# Mutating a minibinder against a germin-like protein

The binder covered a surface of the germin-like protein made mostly of β-strands, where nonpolar side chains lay between polar, partly charged loops. A minibinder of 64 residues, it paired its first strand with a target strand and laid its second helix across the neighbouring side chains. All structures and binding outcomes here were predicted by computer, not measured.

Target sequence: MCPHTHPRGGEIIFVVDGALTVGTVDSNGKLYKNVLQKGDVFVFPKGLPHYQANFDKANKAVVVSAFGSSNAGTVSLPKNLFGSSIPDEVLTKAFKISADTVQQLRTGQN

Starting binder sequence: MSRKEKLFEEMRRRRDEVVGDEELEPAYEEALDFIRALLDADFPEFEIEFIVGGEVIRQRFTVN

Folding the sequences together gives this model.
């Protein structure tokens, strides 16, 4: 899944079957990561960027998430940064990329 | 019917929409067991994800 946040509630994730690559980045930029196996849990604190993915093309992953709010929200970082009306020059300066690259990233969010 | 029982009846009704075959049924039952354990901790919302080859199927459940 694309990197995202839950602005109003934390998340605990539990691997029911398969394996799951996970991580979260704290406010100091430190990455906490793991590859979870069946029976493992991981916590995504409220508001922090995080990701989960199954990179094993041959095997499924089944996971359960529990949220600390019935309205935790989801902010997809690629979609909201490149699929919104943020001016090109803000993005080119922030990411040190060309305007052509910004356009390619915006098109990928459709 | 209790709040927990209503949630599990909803999950069982929706199981066939997502799991669809018997290889995934044991995984769905384990997901139900985990959710049961967390309802006592007052978590108000849950999500089950099935992640296969880059495709993601999600079921989200909010406790009333």
């Amino acid at each position: 899944m694309c990197p995202h946040t839950h602005p109003r509630g934390g998340e605990i994730i539990f691997v029911v079957d398969g394996a799951l690559t996970v991580g979260t980045v704290d406010s100091n930029g430190k990455l906490y990561k793991n590859v979870l196996q069946k029976g493992d849990v991981f916590v995504f604190p409220k508001g922090l960027p995080h990701y989960q993915a199954n990179f094993d093309k041959a095997n499924k992953a089944v996971v359960v998430s529990a949220f600390g709010s019935s309205n935790a929200g989801t902010v997809s970082l690629p979609k909201n940064l490149f699929g919104s009306s943020i001016p090109d020059e803000v993005l080119t300066k922030a990411f040190k990329i060309s305007a052509d690259t910004v356009q390619q990233l915006r098109t990928g969010q459709n | 019917m209790s709040r927990k029982e209503k949630l599990f009846e909803e999950m069982r009704r929706r199981r066939d929409e997502v799991v669809g075959d018997e290889e995934l049924e044991p995984a769905y039952e384990e997901a139900l067991d985990f959710i049961r354990a967390l309802l006592d901790a007052d978590f108000p919302e849950f999500e089950i994800e099935f992640i296969v080859g880059g495709e993601v199927i999600r079921q989200r459940f909010t406790v009333n």

Each round compared one binder mutation with the baseline, the best design up to that point.

## Round 1: F46S

F46S gave a worse predicted binder than the starting design. In the binder's first strand, F46 had rested against target A66, and with serine the complex could not be modelled reliably. The small polar side chain probably left a nonpolar patch uncovered, and F46 was retained.

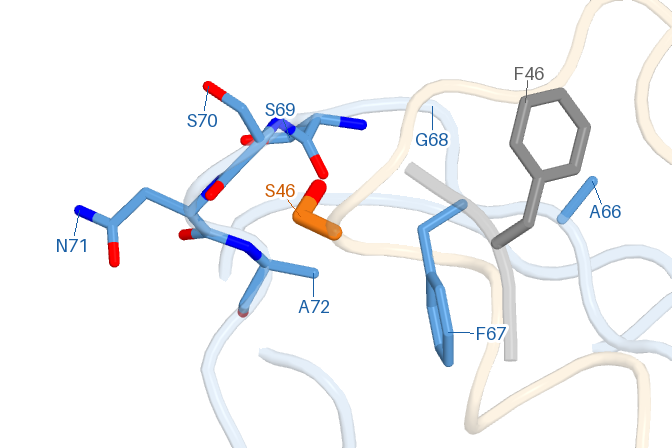
F46S overlaid on the earlier pose near target A66 and F67, with the old side chain gray, the new one orange and target residues blue. Here and below, any dashes link polar atoms that lie close in one sampled model; a bond that most other predictions lack is treated as absent in the text.

## Round 2: A31Y

The predicted binding outcome for A31Y, relative to the baseline, was a loss. Binder A31, in the second helix, had only grazed target V16 and V64. The tyrosine variant had no dependable placement, suggesting too little room for a ring, and alanine stayed.

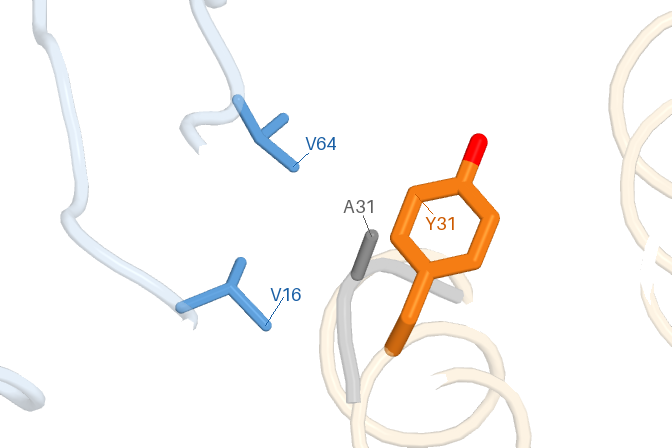
A31Y overlaid on the earlier pose beside target V16 and V64.

## Round 3: I51F

With I51F, predicted binding appeared greatly enhanced. In the first strand, binder I51 had touched target N54 and made a backbone hydrogen bond to it. Phenylalanine gave up that bond but kept the backbone pairing with target A61 and packed against target L20, Q52, A53, N54 and A61. The broader ring probably filled space that isoleucine had left open.

Elsewhere, binder F34 reached target V16 and binder R60 hydrogen-bonded to target T74, while binder V52 eased away from target K60. I51F entered the baseline.

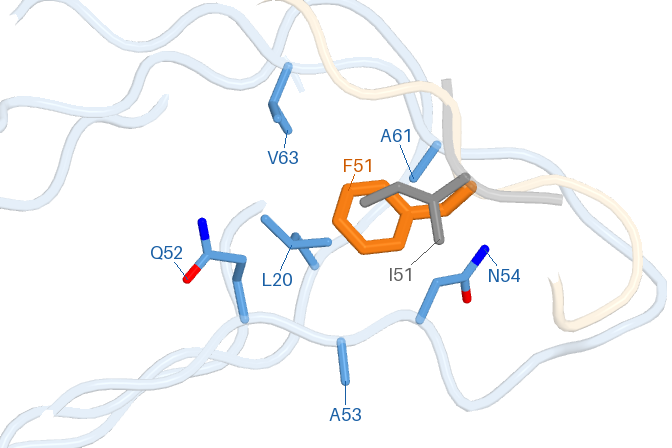
I51F among target L20, Q52, A53, N54 and A61.

## Round 4: A27W

Next to the baseline, the A27W variant was predicted to bind far worse. Binder A27 had sat against target V62, and tryptophan left the binding arrangement uncertain. Its bulk probably kept the second helix from lying close to the target, and it was discarded.

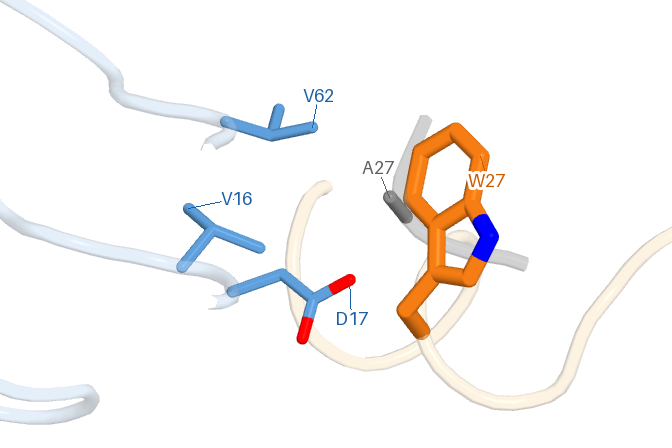
A27W overlaid on the earlier pose near target V16, D17 and V62.

## Round 5: E45W

E45W made a far worse binder in the prediction. Binder E45, in the first strand, had paired its backbone with target F67 and contacted both F67 and S70. No trustworthy complex emerged with tryptophan, whose rigid rings may have disturbed that pairing. The baseline kept glutamate.

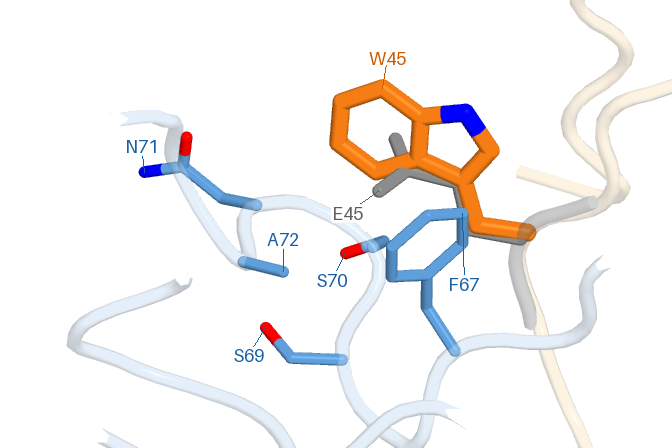
E45W beside target F67, S69 and S70.

## Round 6: E49Y

Against the baseline, the computed outcome for E49Y was a large loss. Binder E49, further along the first strand, had hydrogen-bonded to target Q52 and met target V63 through both packing and backbone pairing. The variant could not be placed with confidence and was dropped. Tyrosine may have been too bulky for this partly polar site.

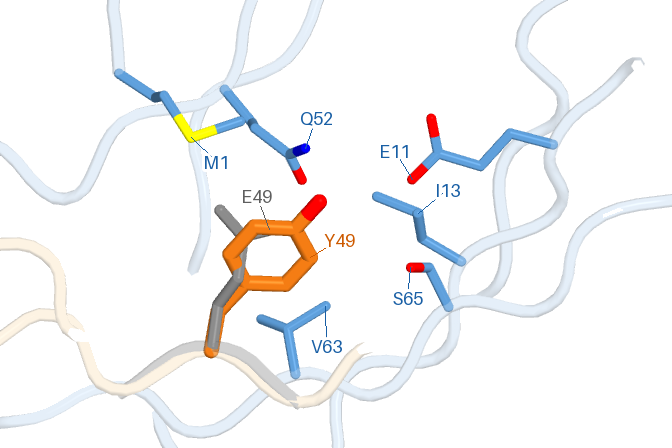
E49Y near target E11, Q52, V63 and S65.

## Round 7: A31V

In the presence of A31V, modelled binding appeared diminished. Valine turned the helix's glancing contact with target V16 and V64 into closer packing, but binder F34 lost its hold on target V16. As with tyrosine, added bulk probably unsettled the helix. Closer contact at one residue did not ensure a better interface, and A31 remained.

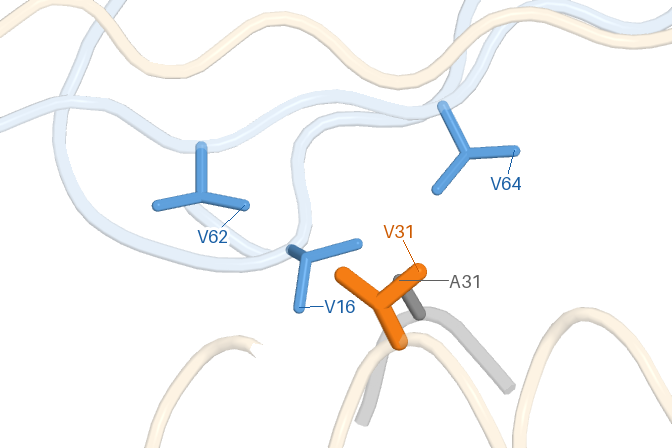
A31V facing target V16, V62 and V64.

## Round 8: F43Q

Compared with the baseline, the F43Q variant was expected to bind far worse. From the loop before the first strand, binder F43 had covered target I12 and A66. Glutamine yielded no reliable bound structure and was rejected. Its polar amide was presumably a poor partner for those nonpolar residues.

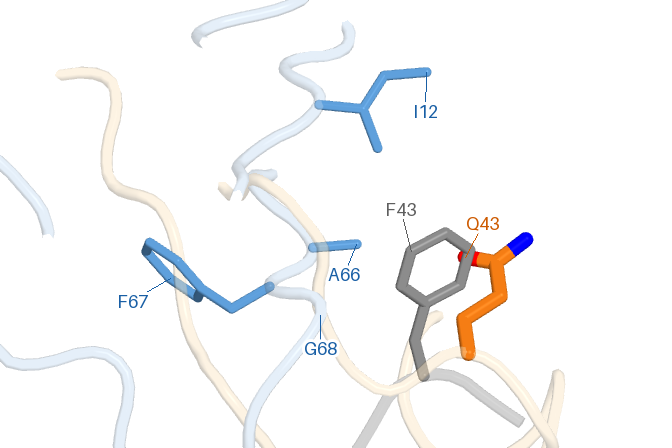
F43Q overlaid on the earlier pose near target I12 and A66.

## Round 9: F46Y

F46Y produced a far worse predicted binder. Binder F46 had lain against target A66, and merely adding a hydroxyl made the complex uncertain. Together with the serine result, this suggested a site that disfavored polar groups whether or not a ring was present. Phenylalanine stayed.

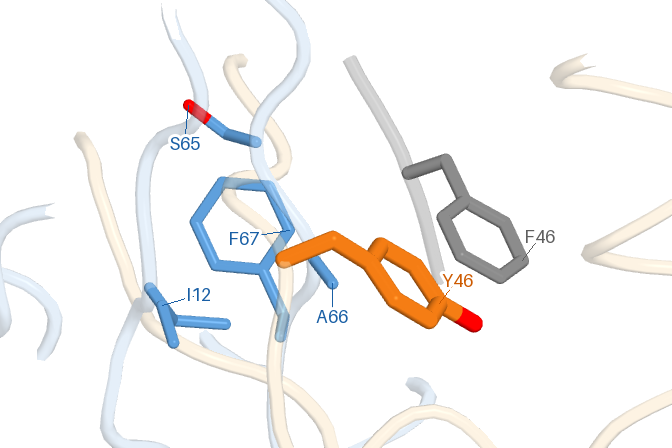
F46Y overlaid on the earlier pose beside target I12, S65 and A66.

## Round 10: A31E

The predicted outcome for A31E, with the baseline as reference, was a large loss. Where binder A31 had brushed target V16 and V64, glutamate gave no convincing fit and was set aside. Every larger residue tried here had fared worse, and this one probably added the cost of burying a charge beside valines.

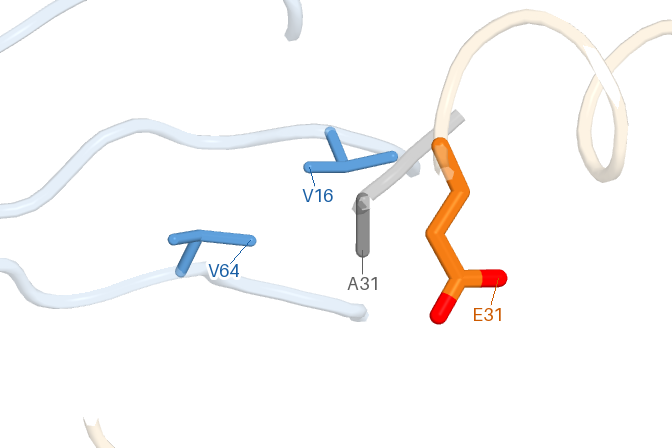
A31E overlaid on the earlier pose facing target V16 and V64.

## Round 11: P44V

With P44V, computed binding appeared weaker. The binder's loop proline had nestled against target G68, S69 and S70, whereas valine reached only S70. Binder E45 gained a hydrogen bond to the backbone of target A72, but binder L38 left target F14 and binder T62 left target S70. Proline, which was kept, may have held the loop in a shape matching the target.

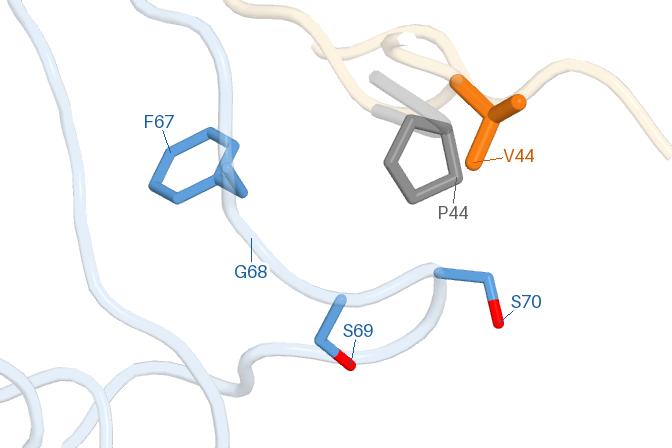
P44V beside target G68, S69 and S70.

## Round 12: V52E

Next to the baseline, the V52E variant was predicted to bind far better. In the first strand, binder V52 had scarcely reached target K60, while glutamate packed against it. A longer, negatively charged side chain plausibly suited the lysine, although no salt bridge between them was modelled.

The helices also changed partners. Binder M11 met target V64, binder L24 met target D17, and binder E23 replaced E30 in a salt bridge with target K38. Binder A27 lost target V62, and binder F34 lost target V16. The gain may therefore have extended beyond the mutated site. V52E joined I51F in the baseline.

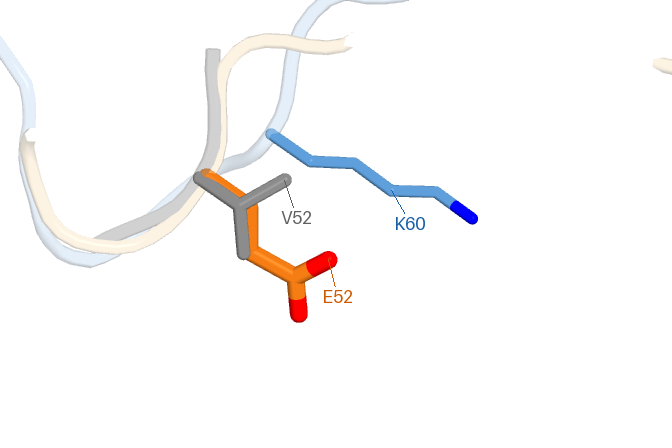
V52E alongside target K60.

## Round 13: F43L

F43L yielded a far worse binder by prediction. In this baseline, binder F43 had contacted target A66, F67 and G68, and with leucine the binder's position became uncertain. Since both glutamine and leucine fared badly, the loop probably needed the ring's size and flatness as well as its nonpolar character. F43 was retained.

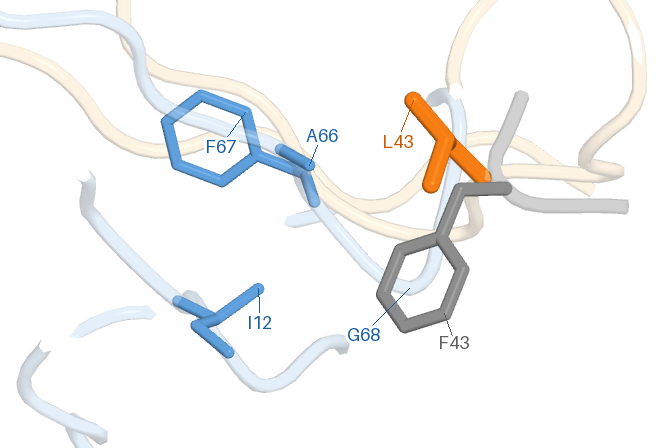
F43L overlaid on the earlier pose near target I12, A66, F67 and G68.

## Round 14: E47T

Relative to the baseline, the modelled outcome for E47T was a large loss. Binder E47, in the first strand, had paired its backbone with target S65 and leaned on target F67. Threonine generally suits strands, yet it gave no dependable complex, perhaps because it was too short to lie along the target's ring. Glutamate stayed.

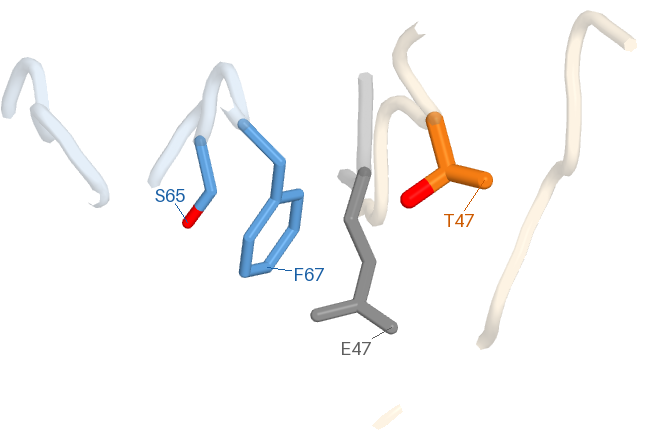
E47T overlaid on the earlier pose beside target S65 and F67.

## Round 15: F50V

In the presence of F50V, predicted binding appeared enhanced. Binder F50 had rested on target V62, whereas valine contacted target K60. Next door, binder F51 picked up packing with target Q52 and a backbone hydrogen bond to target N54, but stopped packing against target A61. Binder E49 lost its hydrogen bond to target Q52.

The smaller, strand-favoring valine may have let the first strand settle better, though these mixed changes gave no clear explanation. F50V was carried into the baseline.

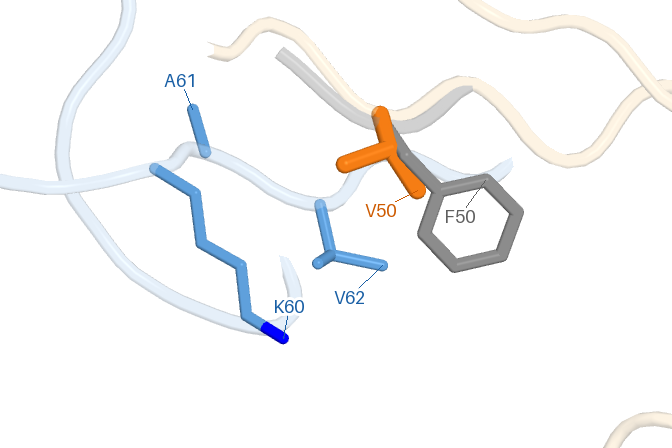
F50V near target K60, A61 and V62.

## Round 16: I48M

Compared with the baseline, the I48M variant was expected to bind far worse. At this first-strand position, both isoleucine and methionine only skimmed target V62 and V63, so direct contacts did not explain the result. Binder F34 lost contact with target I13 and V41, hinting that methionine altered the binder's internal packing. The mutation was not kept.

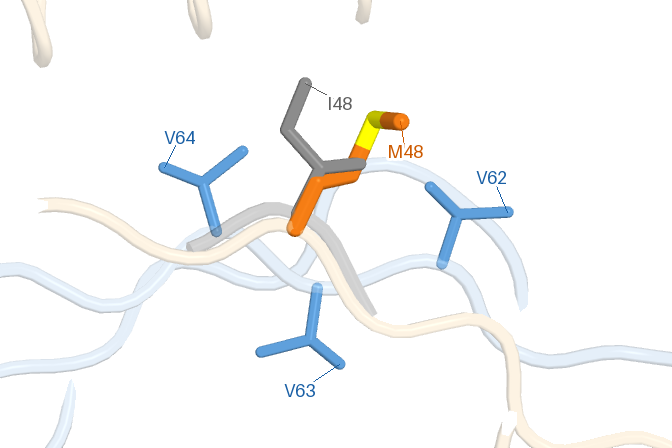
I48M beside target V62, V63 and V64.

## What the target wanted from a binder

The best design combined I51F, V52E and F50V. It had a confidently modelled interface and was predicted to bind far better than the starting design.

Final binder sequence: MSRKEKLFEEMRRRRDEVVGDEELEPAYEEALDFIRALLDADFPEFEIEVFEGGEVIRQRFTVN

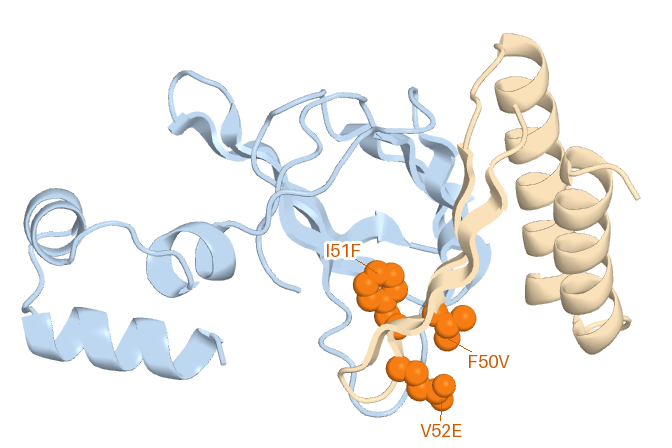
The final complex, with the target pale blue, the binder pale orange and the side chains changed by F50V, I51F and V52E as orange spheres.

The predictions favored a binder strand whose E45, E47, E49 and F51 paired through the backbone with target F67, S65, V63 and A61, respectively. At one end, they preferred an aromatic ring at binder position 51, near target L20, Q52 and N54, flanked by a compact V50 and an acidic E52 beside target K60. At the other, they preferred phenylalanines at binder positions 43 and 46 over target A66, and proline at 44 against the target's G68–S70 loop.

In the binder's second helix, the predictions favored small alanines at 27 and 31, close to target V16, while binder F34, never itself varied, covered the adjacent nonpolar surface. They disfavored bulk at binder positions 27 and 31, charge at 31, smaller or more polar replacements at 43 and 46, large aromatics at 45 and 49, threonine at 47, and methionine in place of I48.